User: The target is an Hpt domain-containing protein from Hoeflea.

Target sequence: MASYTPNASASQELPQAALDRIAELRRLFIERSDANLLQIRKLLELREVSGGSREKDGELIKLAHSLAGASALFGFPAQGEAAFNAETLLRSPGYSEAEFARVFRDLIGRLSALN

Starting minibinder: SDREVRRKLLEQLLESVIRMRDTDLPSDQHIEEIKFIIELLKALGDEFEEEVEELQEIVEEIEEGDDPEVRQKFKDLIDKLIEKLERKLEEMDQ

Here is the predicted structure of the unmutated complex.
């Protein structure tokens, strides 16, 4: 049985192999998000133990930035917005501890809902 | 449907790329997002082959160093990609 199979360049549709690859990439992103959640929790514990030291804000910024960029891409816009808000807060001069707590509580909640 | 999945992917790519354009951060802060974008563009087939090659090159240049010339090249590439994604979405509405 030799049947004509449309090639992957057929416009307006995606072949099954492309759909499978997209699903795999989305799954890998979810796994990375879980790992990033653990890293954020660790950094927040260190911050609390140090009396609110902002020495590690750079590491939190990098994690939040990476999450913001990729979350929207894979269909998690609320998580992306929470991550963007966290990055924006940390880059602002003189943010308050109340703002920090509210923003990171939201981000952690969004990340925790993925799993 | 496959057509609905393709449209949604293009919309998500466009939203993500616009946000990258509007974020004034050093290029090395975008690398992981760019790598996901590269893989998703590859999944769309050959229609973004030029953009994939340019994005792969810019990732290598960013990893070698944060250079103002590389930053400008990145911004130009992002603008070009946005225009193409908008055109592809417009074509789907016709």
């Amino acid at each position: 049985m030799a049947s004509y199979t449309p090639n992957a360049s057929a416009s307006q549709e995606l072949p099954q192999a492309a759909l499978d690859r997209i699903a795999e990439l989305r799954r890998l992103f979810i796994e990375r998000s879980d790992a990033n959640l653990l890293q954020i929790r660790k950094l927040l514990e260190l911050r609390e133990v140090s009396g609110g030291s902002r020495e590690k804000d750079g590491e939190l910024i990098k994690l939040a930035h990476s999450l913001a960029g990729a979350s929207a891409l894979f269909g998690f816009p609320a998580q992306g917005e929470a991550a963007f808000n966290a990055e924006t807060l940390l880059r602002s001069p003189g943010y308050s501890e109340a703002e920090f707590a509210r923003v990171f509580r939201d981000l952690i909640g969004r990340l925790s809902a993925l799993n | 449907s496959d057509r609905e999945v393709r449209r949604k992917l293009l919309e998500q790519l466009l939203e993500s790329v616009i946000r990258m354009r509007d974020t004034d951060l050093p290029s090395d802060q975008h690398i992981e997002e760019i790598k996901f974008i590269i893989e998703l563009l590859k999944a769309l087939g050959d229609e973004f082959e030029e953009e994939v090659e340019e994005l792969q090159e810019i990732v290598e240049e960013i990893e070698e160093g944060d250079d103002p010339e590389v930053r400008q090249k990145f911004k130009d590439l992002i603008d070009k990609l946005i225009e193409k994604l908008e055109r592809k979405l417009e074509e789907m509405d016709q």

Expert: Every structure and binding effect here is a computed prediction, not a measurement.

User: What happens with R to Q at position 6 and R to K at position 19 of the binder?

Expert: Binder R6 rests against target Q12 and L14, while R19 grazes target A68, G69 and A72. The design falls far behind the start in the prediction. It has no reliable placement on the target, so contacts cannot explain the loss.

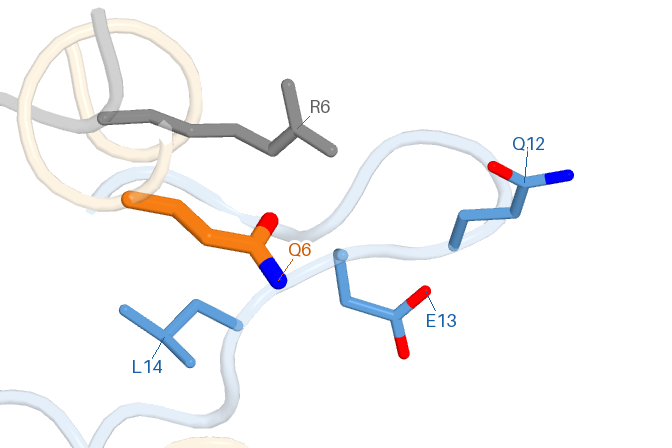
R to Q at position 6 near target Q12, E13 and L14, with the old side chain gray, the new one orange and target residues blue. These views use one predicted model apiece and draw its polar contacts as dashes; a bond that most other predictions lack is treated as absent in the text.

User: How about F to H at position 36 with E to A at position 39?

Expert: Binder F36 sits against target F29, R32, A70 and F74; E39 touches target L25 and forms a salt bridge with target R21. This design badly underperforms the start in silico, with no dependable pose. Losing hydrophobic packing and a charge pair together may be responsible.

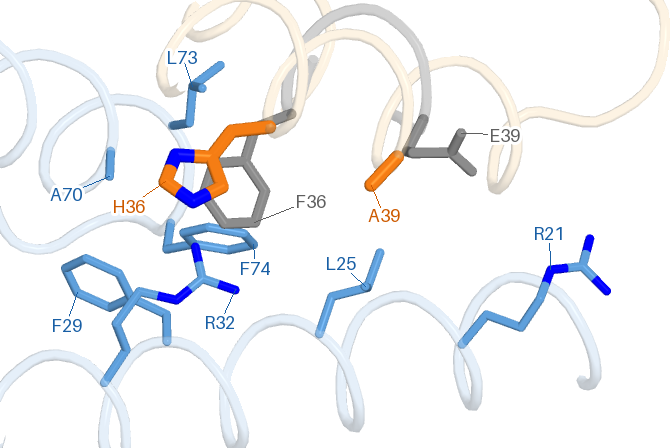
F to H at position 36 and E to A at position 39, near target R21, L25, F29, R32 and F74.

User: And D to Q at position 2 with E to Q at position 33?

Expert: Binder D2 lies against the similarly charged target E13, and E33 meets target G69. The modelled interaction gets stronger, making this the best design so far. Binder Q2 keeps the E13 contact, reaches target L19 and hydrogen-bonds to the target L14 backbone; Q33 still meets G69. Relieving charge repulsion plausibly helps, though neither mutation is tested alone.

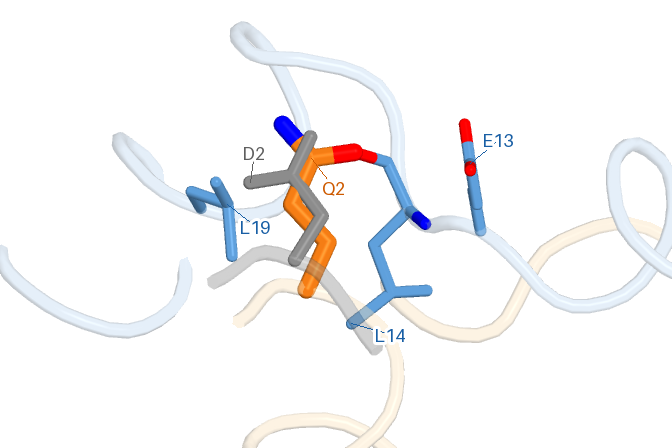
D to Q at position 2, near target E13, L14 and L19.

User: From there, what about R to T at position 19 and L to N at position 44?

Expert: Binder R19 contacts target A68, and L44 just brushes target L14. The design comes out far behind in the prediction, so both mutations are dropped. No trustworthy pose emerges, leaving the cause unclear.

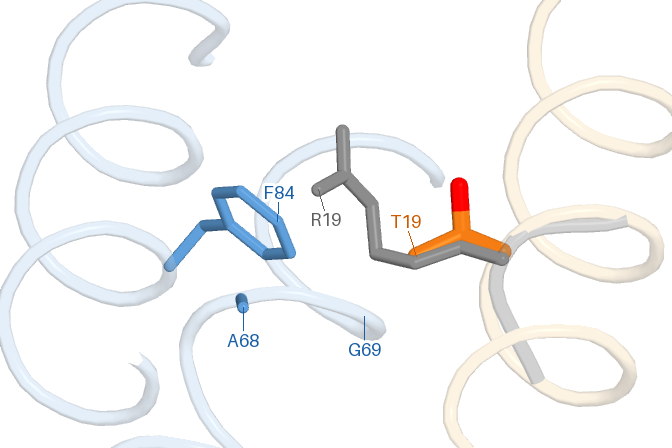
R to T at position 19, overlaid on the earlier design's pose, near target A68, G69 and F84.

User: What do D to R at position 22 and A to F at position 43 do?

Expert: Binder D22, in a loop, has no lasting target contact; A43 touches target I22. The modelled interaction gets much weaker than in the best design so far. Binder R22 reaches target F84, and F43 meets target A17, A18 and R21, but the binder's first helix loses contacts with target Q12 and L19. The bulky ring may shift the binder.

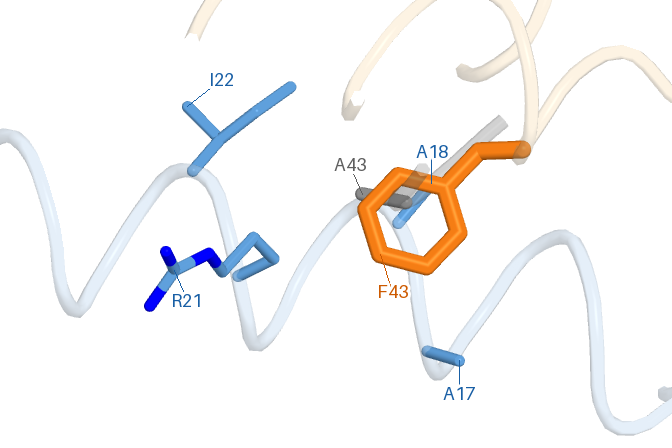
A to F at position 43, near target A17, A18, R21 and I22.

User: What about Q to M at position 2 with E to L at position 39?

Expert: Binder Q2 touches target E13 and L19 and bonds to the target L14 backbone, while E39 leans on target L25. In silico, this greatly underperforms the best design so far. Its placement is uncertain, so any role for the lost polar groups is a guess.

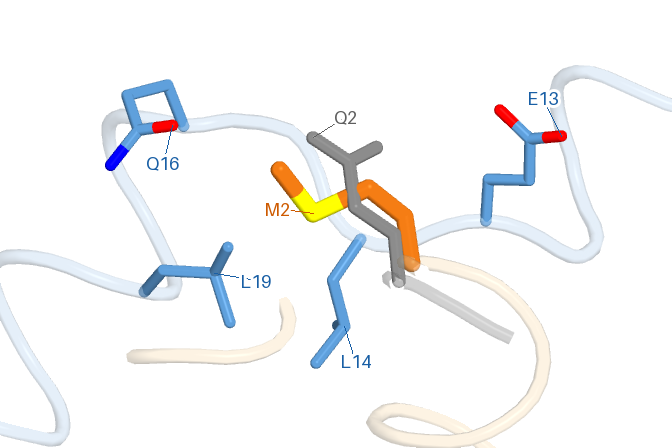
Q to M at position 2, near target E13, L14, Q16 and L19.

User: And Q to N at position 12 with Q to V at position 33?

Expert: Binder Q12 touches target L73 and hydrogen-bonds to the target backbone at L73 and G75; binder Q33 meets target G69. This comes out ahead in the prediction, and both mutations carry forward. Binder N12 keeps the L73 contacts, while V33 covers target S66 and G69. Compact valine may suit the shallow surface around that glycine, though either mutation could contribute.

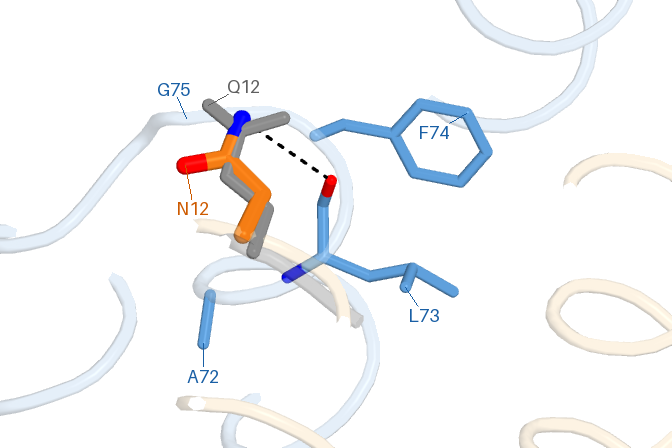
Q to N at position 12, near target A72, L73, F74 and G75.

User: How does R to M at position 19 fare with E to N at position 47?

Expert: Binder R19 touches target A68, and loop residue E47 has no consistent target partner. The prediction puts this far behind the best design so far. Binder M19 still meets A68 and N47 stays unengaged, yet binder Q2 and V5 lose target L19. The local contacts don't explain that distant change.

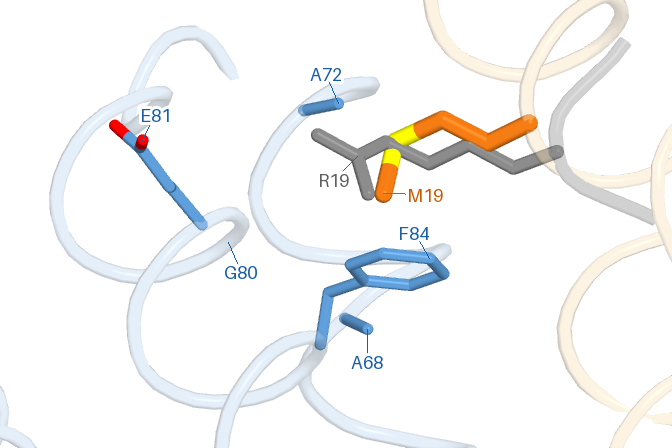
R to M at position 19, near target A68, A72, E81 and F84.

User: What of N to S at position 12 and E to R at position 32?

Expert: Binder N12 touches target L73 and bonds to its backbone. Binder E32 forms a salt bridge with target R32 and a hydrogen bond with target S66. The modelled interaction becomes far weaker, and neither mutation is kept. There is no credible pose, but turning a charge pair into two opposing arginines is a likely liability.

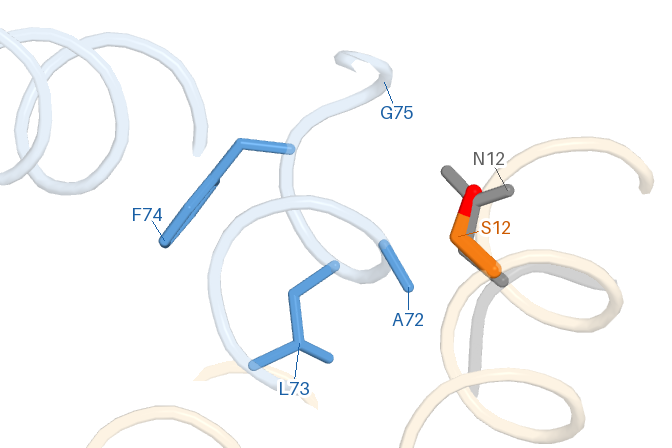
N to S at position 12, near target A72, L73, F74 and G75.

User: What happens with Q to W at position 2 and H to D at position 30?

Expert: Binder Q2 contacts target E13, L19 and the L14 backbone; binder H30 touches and hydrogen-bonds to target H65. The pair outperforms in silico, giving a new best design so far. Binder W2 lies across target P15, A18 and L19, while D30 only skims target H65 and S66. Binder T23 now bonds to H65, and binder S27 reaches target K62. The indole may suit its nonpolar patch, but its effect isn't isolated.

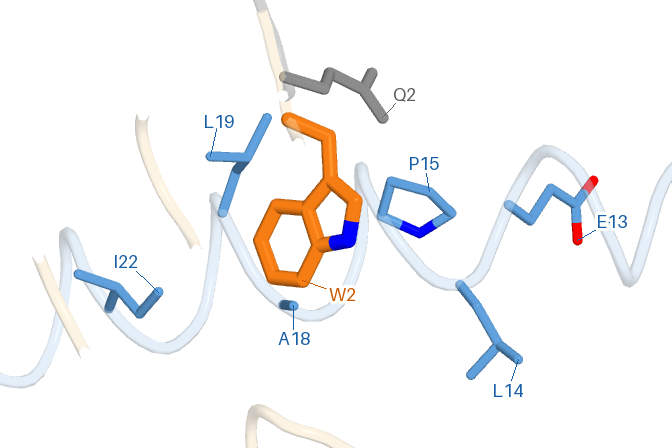
Q to W at position 2, near target E13, P15, A18 and L19.

User: And N to D at position 12 with R to K at position 19?

Expert: Binder N12 bonds to the target L73 backbone, and R19 rests on target A68. The design lands far behind the best design so far in the prediction. Binder D12 touches target A72 and L73 without that bond, and K19 makes only glancing contacts. Aspartate's side chain cannot donate a hydrogen bond to a backbone carbonyl, which may contribute.

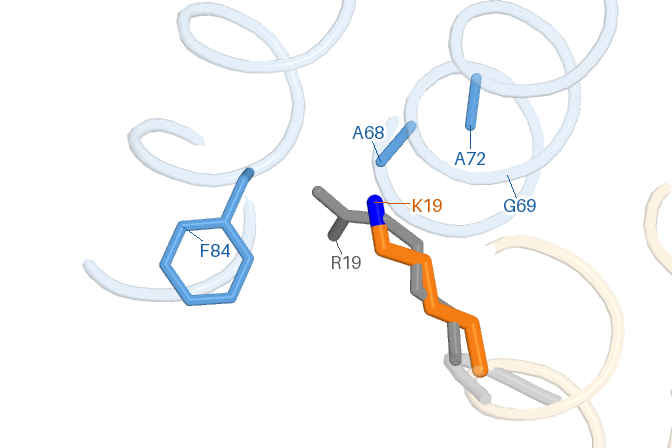
R to K at position 19, near target A68, G69, A72 and F84.

User: How about R to Y at position 19 with F to D at position 36?

Expert: Binder R19 touches target A68, while F36 at this stage sits among target L25, L28, F29 and F74. The modelled interaction strengthens, so this becomes the best design so far. Binder Y19 spreads over target A68, G69, A72 and F84; D36 keeps target F74 and forms a salt bridge with target R32. The gain could come from a flat ring covering small residues, the new charge pair, or both.

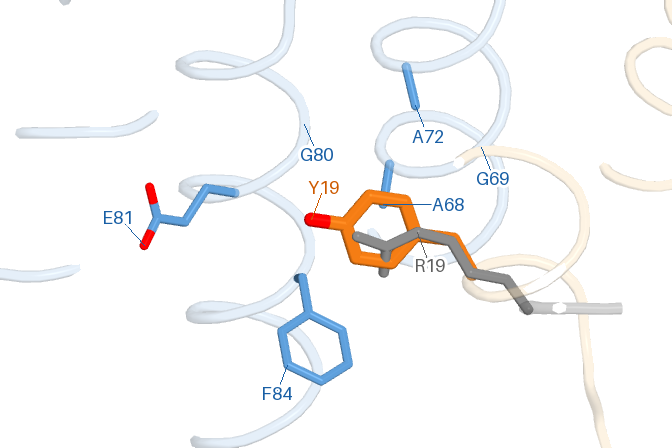
R to Y at position 19, near target A68, G69, A72 and F84.

User: What do V to A at position 17 and D to R at position 22 do?

Expert: Binder V17 makes no persistent target contact, and D22 grazes target H65. The prediction is about level, so the best design so far stays. Binder A17 remains unengaged, while R22 touches target F84 and hydrogen-bonds to target T88 without evident benefit. Its tolerance here suggests binder F43 was the problem in the earlier pairing.

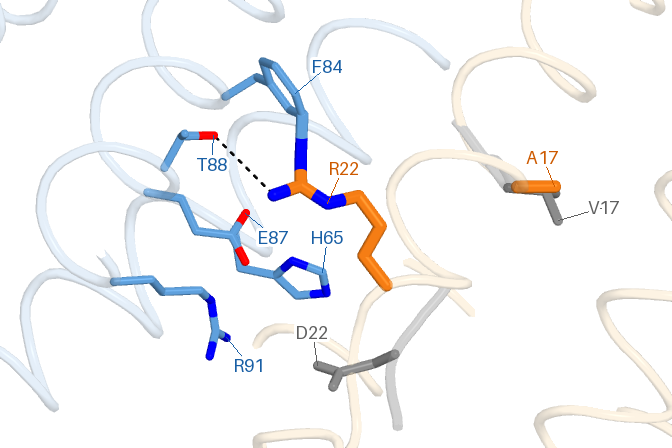
D to R at position 22 and V to A at position 17, with target H65, F84 and T88.

User: And Q to K at position 29 with E to K at position 49?

Expert: Binder Q29 brushes target L63 and S66; E49, on the third helix, has no regular target partner. The modelled interaction is essentially unchanged, and neither mutation carries forward. Binder K29 settles against target L63 and K49 stays unengaged, suggesting both positions are peripheral.

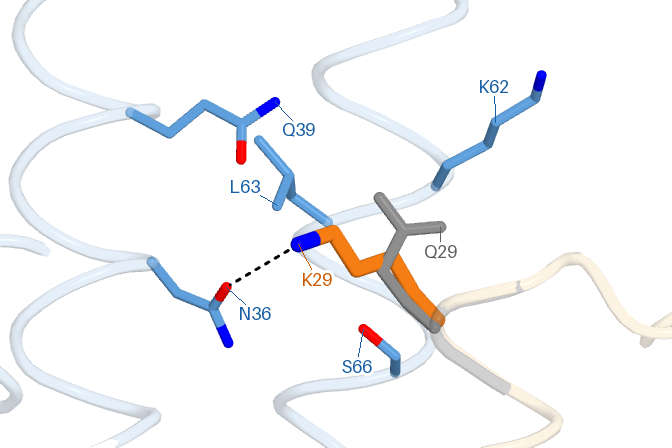
Q to K at position 29, near target K62, L63 and S66.

User: What about E to N at position 15 with D to Y at position 36?

Expert: Binder E15 touches target A72, while D36 pairs with target R32 and contacts target F74. This underperforms the best design so far in silico. Binder N15 hardly reaches A72, and Y36 meets target L25, F29, L73 and F74 without the salt bridge. The added packing apparently fails to repay those losses.

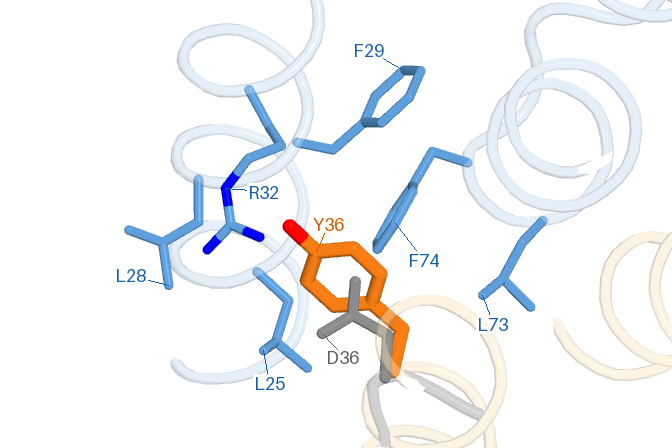
D to Y at position 36, near target L25, F29, R32 and F74.

User: How does L to M at position 13 fare with E to L at position 15?

Expert: Binder L13 contacts target L73, and E15 contacts target A72. In the prediction it roughly ties the best design so far, which stays. Binder M13 and L15 keep the same partners, suggesting some tolerance at both positions.

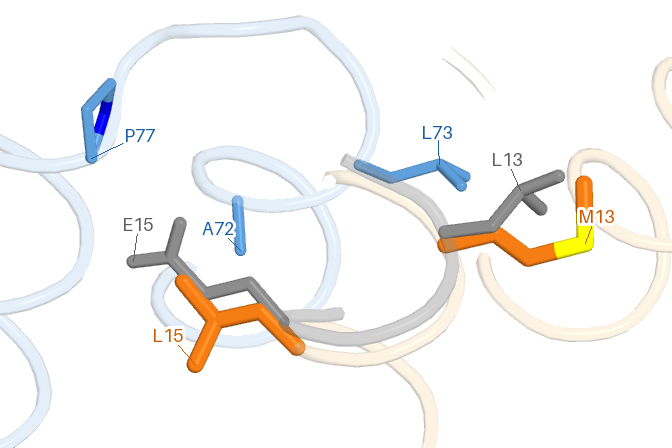
E to L at position 15 and L to M at position 13, near target A72, L73 and P77.

User: Which design is best overall, and what does this target want?

Expert: The best is the design that introduces Y19 and D36: SWREVRRKLLENLLESVIYMRDTDLPSDQDIEVIKDIIELLKALGDEFEEEVEELQEIVEEIEEGDDPEVRQKFKDLIDKLIEKLERKLEEMDQ

It also carries W2, N12, D30 and V33, and comes out far ahead of the start in the prediction, with a confidently modelled interface.

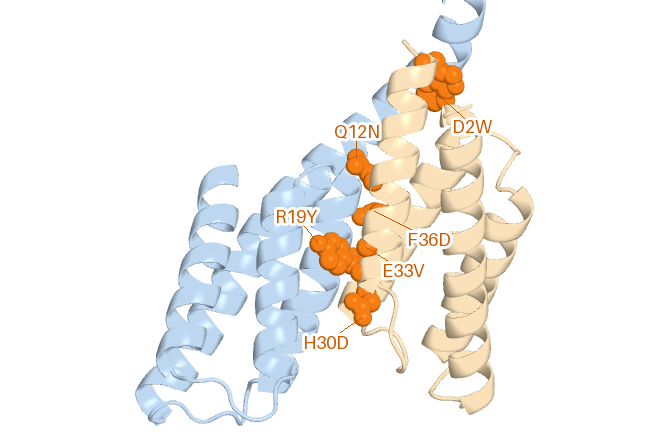
The whole final complex, with the target pale blue, the binder pale orange and side chains that differ from the start as orange spheres.

The predictions favor two binder helices with nonpolar L13, I37 and L40 gathered around target L73, and L40 also reaching target L25 and F74. They favor aromatic rings at binder position 2, over target P15 and A18, and position 19, over target A68, G69, A72 and F84. Compact side chains suit binder positions 33 and 43. A neutral amide suits binder position 12, and binder S16 hydrogen-bonds to the target G69 backbone. Acids at binder positions 36 and 39 pair with target R32 and R21.

They disfavor designs with bulk at binder position 43, arginine at 32, no acid at 39, serine or aspartate at 12, or lysine, threonine or methionine at 19. Because the mutations come in pairs, each single-position preference remains an inference.